# Reading a minibinder interface, swap by swap

The surface covered by this binder is a patchwork of loops and short helical stretches, where leucine, valine and methionine side chains lie among polar groups and lysines. It belongs to a dinitrogenase iron-molybdenum cofactor biosynthesis domain-containing protein from Nautiliaceae, and the sequence shown may be just one domain of it. All structures and binding outcomes here are computed predictions, with no assay behind them.

Target sequence: MKIAFPTNNKKTIAQHIGLSKGFLIVDTDTNEKIYLENPVMKEVQEKHIKLNGDCGEHGLGTGRVVPPMLKEAGVDAFVGREFGEGMLGNLEYVGIKTIVTDETDIDSFIKNFKI

Starting binder: SPTVFEILNRMVREAKSPGAKRFFEKHRNYFRRKYAPDGNDSVTEESLSDDDKWDLQKLQRIHEIMLAQHQ

Predicted structure:
Amino acid sequence: MKIAFPTNNKKTIAQHIGLSKGFLIVDTDTNEKIYLENPVMKEVQEKHIKLNGDCGEHGLGTGRVVPPMLKEAGVDAFVGREFGEGMLGNLEYVGIKTIVTDETDIDSFIKNFKI
Amino acid sequence: SPTVFEILNRMVREAKSPGAKRFFEKHRNYFRRKYAPDGNDSVTEESLSDDDKWDLQKLQRIHEIMLAQHQ
């Protein structure tokens, strides 16, 4: 199965999904890893994002953009430290299982997950 | 240089919409729960975890973009 993790360094699970640099996708059957940039944070870095002074409860729009992107990449589950309502609902809507964890290390999570 | 909460408080104070204010308040609340649960907000950037340093820098970037686009 393919598990996605929000990450700033490809090693630890980011605290805030919306601010993460990207997502590490690990195929637990092959151990193949794919990294996808967070398109919202890329737009923030490039100053292409339009904020209109409104970051709302929907935040930067990460919860609308990222779930379809991860589904397109074949993600089966998304692991996070904390989920906002919009992100959680949109992940579930596209059929991605959500997992809450207190673990910070991605490799440790995967090791424990396979037990 | 300013403390973490001086930075966060400025972003909340300078937010240009109710939505932006709630966004920065949510992240300030996270930093309060983790670094100042007793109300002592003299926390410096050096005491933050690497992820929290990154998050603070990204929040500042978003705030700068928001202010620049307010015109």

The 71-residue binder meets the target mainly through its second and third helices. Each step alters the current lead, the best design so far, and is compared with it.

## 1. p.Arg61Leu

Binder Arg61, in helix 3, hydrogen-bonds to the backbone of target Gln45 and lies against Lys47, another positive residue. What does leucine do here?

Prediction: Affinity rises, and the swap is kept. Leu61 rests on target Val44 and Gln45. Relief from charge repulsion, along with nonpolar contact, probably outweighs the lost hydrogen bond.

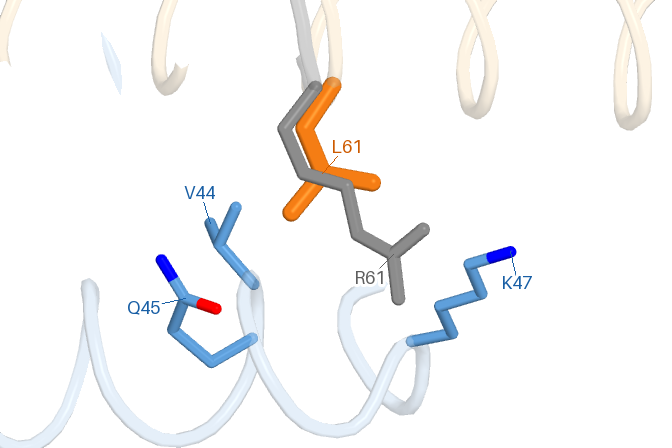
Binder p.Arg61Leu beside target Val44, Gln45 and Lys47, with the old side chain gray, the new one orange and target residues blue. The close-ups each come from a single predicted structure, whose polar contacts are dashed; a bond that most other predictions lack is treated as absent in the text.

## 2. p.Lys58Phe and p.Ile62Phe

In helix 3, binder Lys58 touches target Met41, while Ile62 sits against Val44 and Leu60. How do two phenylalanines fare?

Prediction: Affinity falls sharply, and the model cannot place the binder reliably. The rings may crowd the interface, but neither swap can be blamed individually.

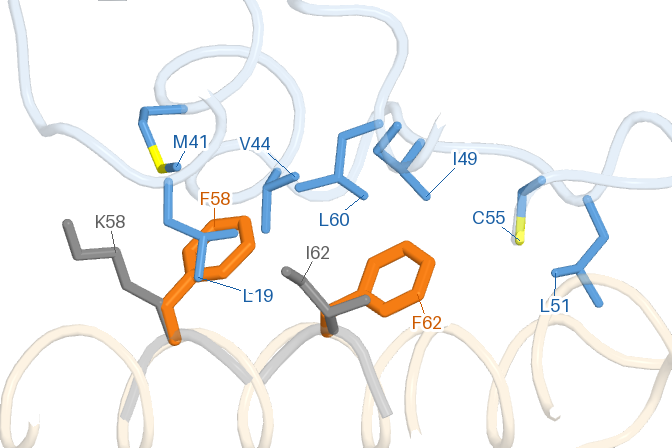
Binder p.Lys58Phe and p.Ile62Phe near target Met41, Val44 and Leu60.

## 3. p.Asp51Asn

Binder Asp51, in helix 3, hydrogen-bonds to target Asn8. What happens with its neutral counterpart?

Prediction: Affinity falls. Asn51 still bonds to Asn8, but binder Asp55 trades its hydrogen bond with target His16 for simple contact. The negative charge may help organize this polar region.

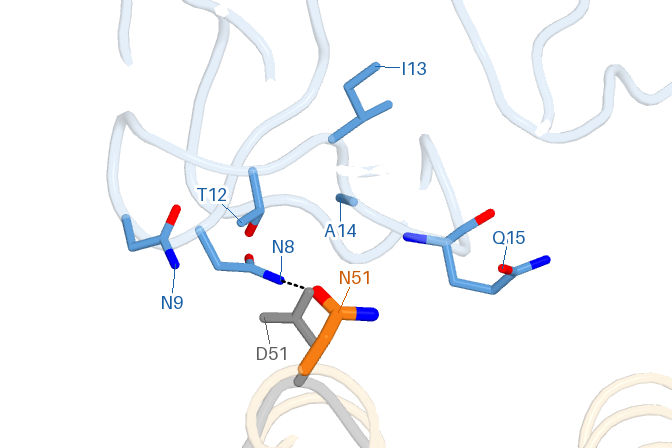
Binder p.Asp51Asn near target Asn8, Thr12 and Gln15.

## 4. p.Phe23Leu

Binder Phe23, in helix 2, lies on target Cys55 and Leu60. How does leucine compare?

Prediction: Affinity is essentially unchanged, so the current lead stands. Leu23 reaches Leu60 but not Cys55, suggesting that a sizeable aliphatic side chain can stand in for the ring.

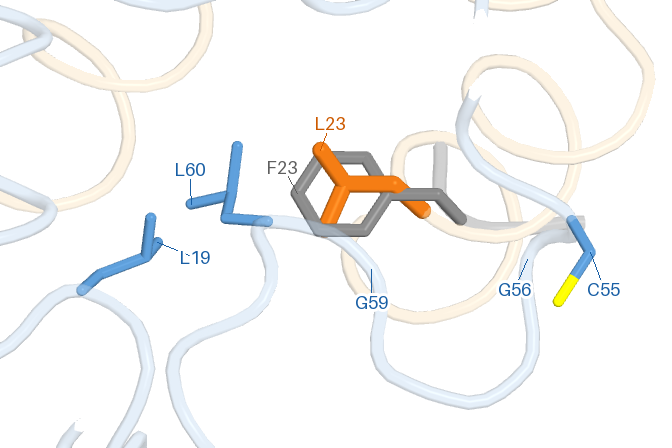
Binder p.Phe23Leu near target Cys55, Gly59 and Leu60.

## 5. p.Glu64Ile

Binder Glu64, in helix 3, has no consistent target contact. What follows from putting isoleucine there?

Prediction: Affinity falls. Ile64 finds no steady partner either, so contacts do not explain the drop. An exposed, hydrophobic, beta-branched residue may suit this helix poorly.

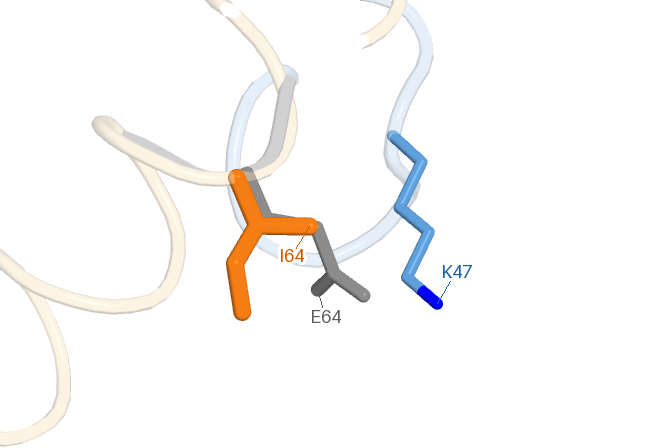
Binder p.Glu64Ile with target Lys47.

## 6. p.Gln69Met

Near the end of helix 3, binder Gln69 hydrogen-bonds to the backbone of target Ile49 and Leu51. What does the similarly sized methionine do?

Prediction: A large fall in affinity follows. Met69 only grazes those residues. Lacking an amide, it cannot pair with the loop backbone in the same way, which probably loosens this end of the helix.

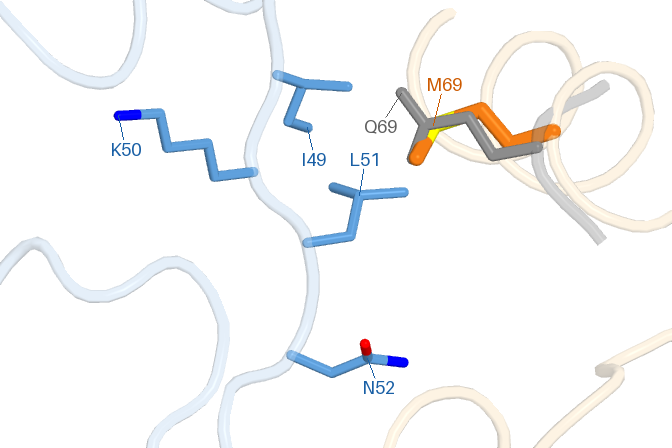
Binder p.Gln69Met beside target Ile49, Lys50 and Leu51.

## 7. p.Phe23Val

Binder Phe23 still covers target Cys55 and Leu60. What is the effect of valine?

Prediction: Affinity falls. Val23 brushes Cys55 and loses Leu60. Since leucine keeps that contact and is tolerated, valine is probably too short.

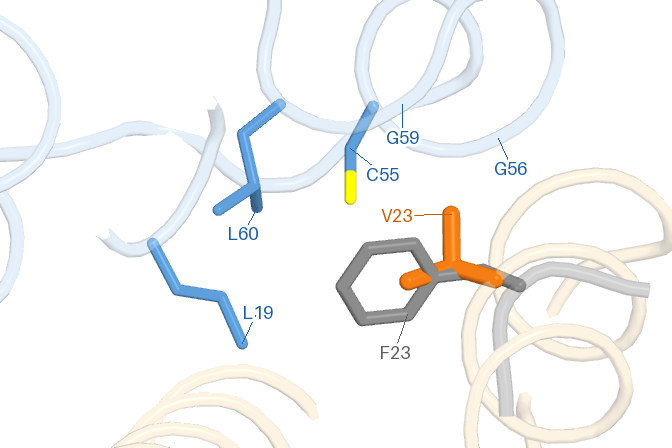
Binder p.Phe23Val near target Cys55, Gly59 and Leu60.

## 8. p.Lys58Met

Binder Lys58 lies along target Met41. How does methionine perform in its place?

Prediction: Affinity rises, and this design becomes the current lead. Met58 nestles against both Met41 and Gln45. It resembles lysine in shape and flexibility, and likely benefits from bringing no charge to a partly nonpolar patch.

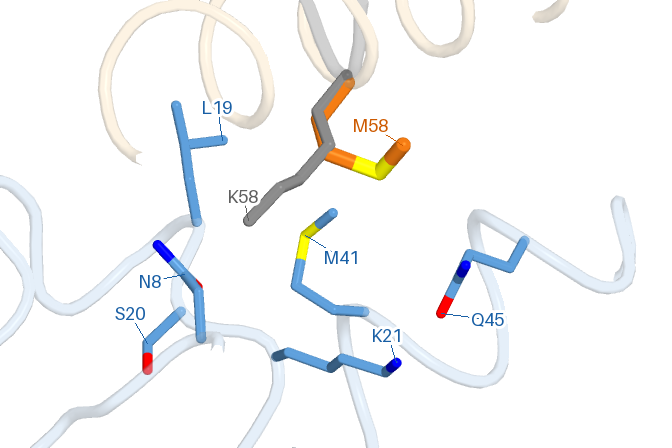
Binder p.Lys58Met near target Leu19, Met41 and Gln45.

## 9. p.Met58Tyr

Binder Met58 now contacts target Met41 and Gln45. What does tyrosine make of this spot?

Prediction: Affinity falls steeply. Tyr58 touches the same residues, but hydrogen bonds vanish between binder Asp51 and target Thr12, and between binder Trp54 and target Asn8. The rigid ring may displace the start of helix 3, which would also fit the result of step 2.

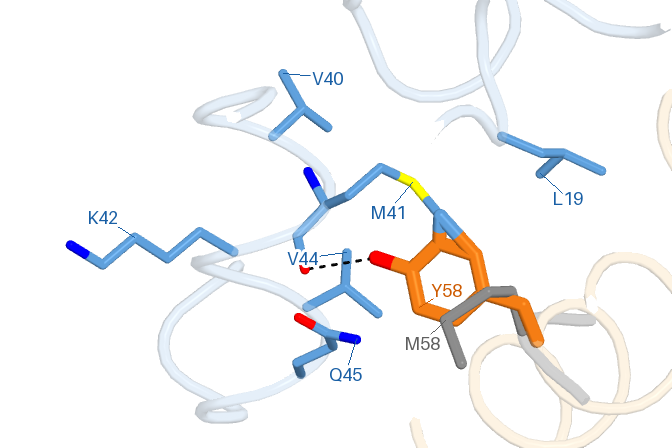
Binder p.Met58Tyr near target Met41, Val44 and Gln45.

## 10. p.Tyr30Leu

Binder Tyr30, in helix 2, leans on target Gln15 and His16. What changes with leucine?

Prediction: Affinity falls. Leu30 keeps only His16, and binder Asp55 loses its hydrogen bond to that histidine. The broad ring probably spans this loop better and helps position His16.

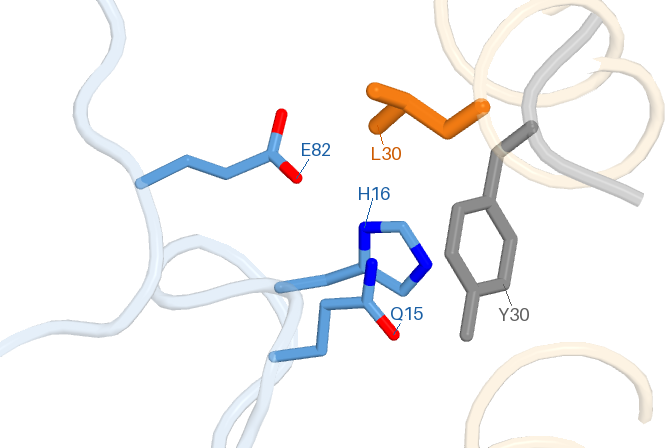
Binder p.Tyr30Leu beside target Gln15 and His16.

## 11. p.Asp51Tyr and p.Glu64Phe

In the current lead, binder Asp51 hydrogen-bonds to target Asn8 and Thr12, while Glu64 skims Lys47. How do aromatic residues behave at both sites?

Prediction: Affinity falls a long way, and no trustworthy binding arrangement emerges. Losing the aspartate and exposing a hydrophobic group could both contribute, as steps 3 and 5 suggest, but their shares are unknown.

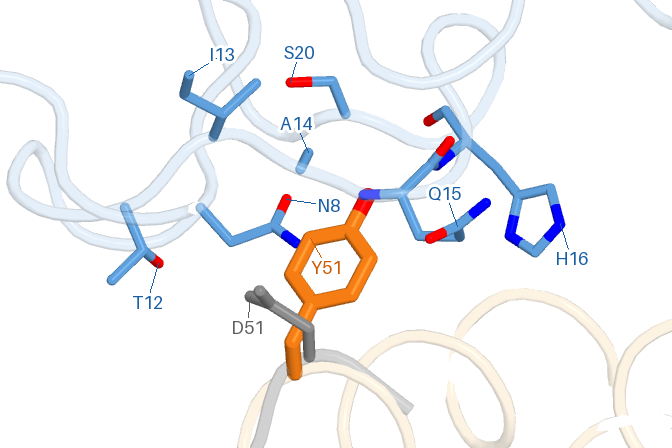
Binder p.Asp51Tyr, laid onto the earlier design's pose, near target Asn8 and Thr12.

## 12. p.Leu61Trp

Binder Leu61 sits on target Val44 and Gln45. What comes of the much larger tryptophan?

Prediction: Affinity falls. Trp61 contacts Gln45 and Lys47 but leaves Val44. Like the original arginine it misses the valine, which a compact nonpolar side chain seems better able to cover.

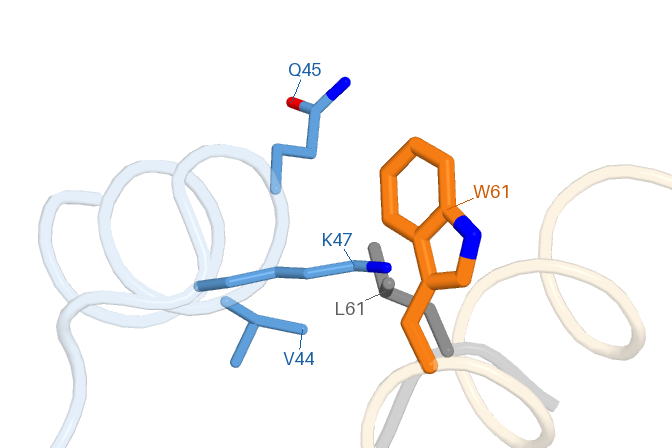
Binder p.Leu61Trp beside target Val44, Gln45 and Lys47.

## 13. p.Leu59Lys

Binder Leu59, in helix 3, meets target Leu19. How does lysine fare against that leucine?

Prediction: The fall in affinity is large. Lys59 still touches Leu19, and binder Met66 gains contact with target Cys55. However, binder His27 comes away from target His16 and Leu19, and binder Asp51 loses its bond to Thr12. A charge in this nonpolar contact probably unsettles both helices.

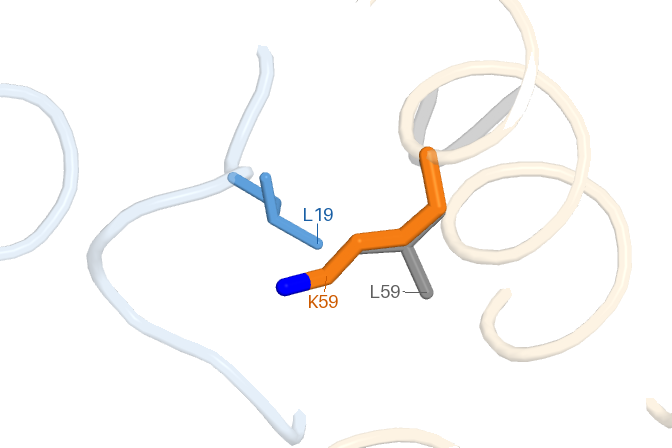
Binder p.Leu59Lys with target Leu19.

## 14. p.Ala20Met and p.His27Tyr

In helix 2, binder Ala20 only just reaches target Gly53, Asp54 and Cys55, while His27 rests on His16 and Leu19. What do methionine and tyrosine do together?

Prediction: Affinity rises, and both swaps carry forward. Met20 settles on Cys55, and Tyr27 retains His16 and Leu19. Binder Ser17 loses its hydrogen bond to the Gly53 backbone, Phe23 leaves Cys55, and Leu61 leaves Gln45. The larger side chains may cover the target more fully, though neither can be credited alone.

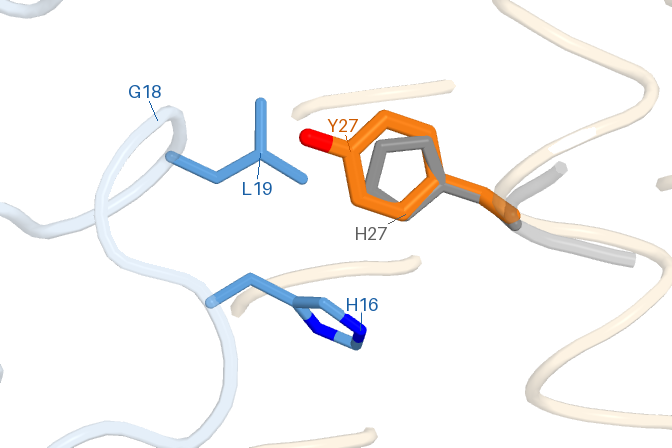
Binder p.His27Tyr beside target His16, Gly18 and Leu19.

## 15. p.Glu64Ser

Binder Glu64 now forms a salt bridge with target Lys47. What difference does serine make?

Prediction: Affinity holds about level, and the current lead keeps its glutamate. Ser64 has no steady target contact, so the bridge seems to add little. Together with step 5, this suggests that polarity matters more here than charge.

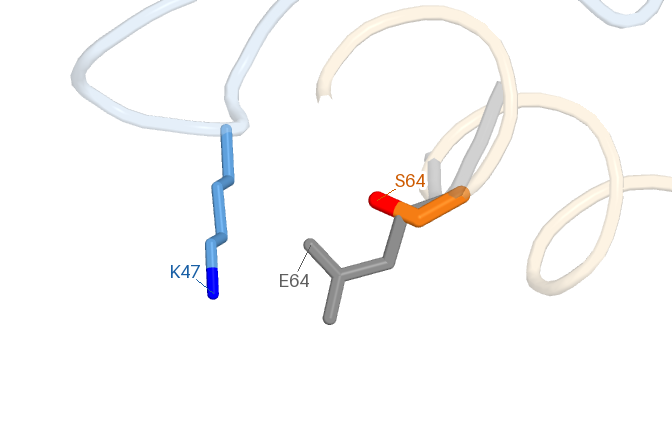
Binder p.Glu64Ser with target Lys47.

## 16. p.Met58Ser and p.Gln69Tyr

Binder Met58 contacts target Met41 and Gln45, while Gln69 bonds to the backbone of Ile49 and Leu51. What results from shrinking one and enlarging the other?

Prediction: Affinity falls. Ser58 scarcely reaches Met41, and Tyr69 lies on Lys50 without the backbone bonds. Binder Leu61 shifts from target Lys47 to Gln45, and Ile62 gains Leu51. These new contacts apparently do not repay the losses, and either swap could be responsible.

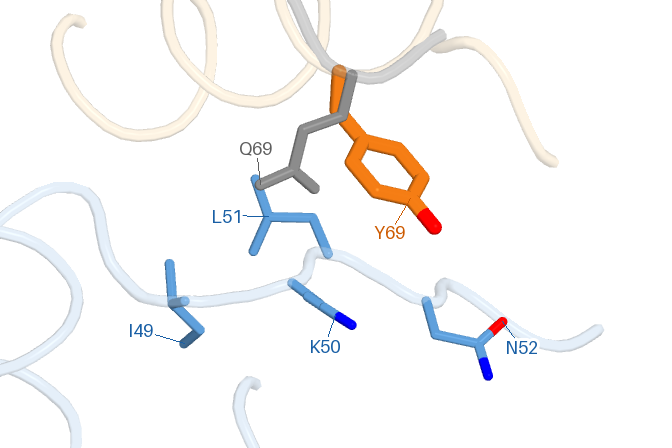
Binder p.Gln69Tyr beside target Ile49, Lys50 and Leu51.

## What this target wants

The best design comes from step 14 and carries p.Ala20Met, p.His27Tyr, p.Lys58Met and p.Arg61Leu. Its interface is modelled with confidence, and its predicted affinity is far above that of the starting binder.

Final binder: SPTVFEILNRMVREAKSPGMKRFFEKYRNYFRRKYAPDGNDSVTEESLSDDDKWDLQMLQLIHEIMLAQHQ

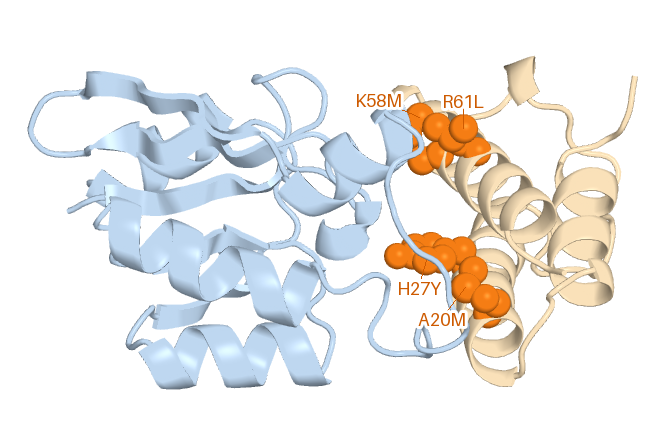
The final complex, with the target pale blue, the binder pale orange and side chains that differ from the start as orange spheres.

The predictions favor a nonpolar middle on helix 3: flexible methionine at binder position 58 against target Met41, leucine at 59 against Leu19, and leucine at 61 against Val44. Binder Ile62 and Ile65 extend this patch, though neither is tested alone.

Polar anchors flank it. Binder Asp51 bonds to target Asn8, supported by Trp54 on the same residue and Asp55 on His16. At the other end, binder Gln69 holds the backbone of target Ile49 and Leu51.

On helix 2, the predictions favor tyrosine at 30 over target Gln15 and His16, phenylalanine or leucine at 23 to reach Leu60, and Met20 with Tyr27 as a pair.

They disfavor positive charge at binder positions 58, 59 and 61, bulky rings at 58 and 61, shortening 23 to valine, and giving up the aspartate at 51 or the glutamine at 69. Position 64, at the rim, is best left polar.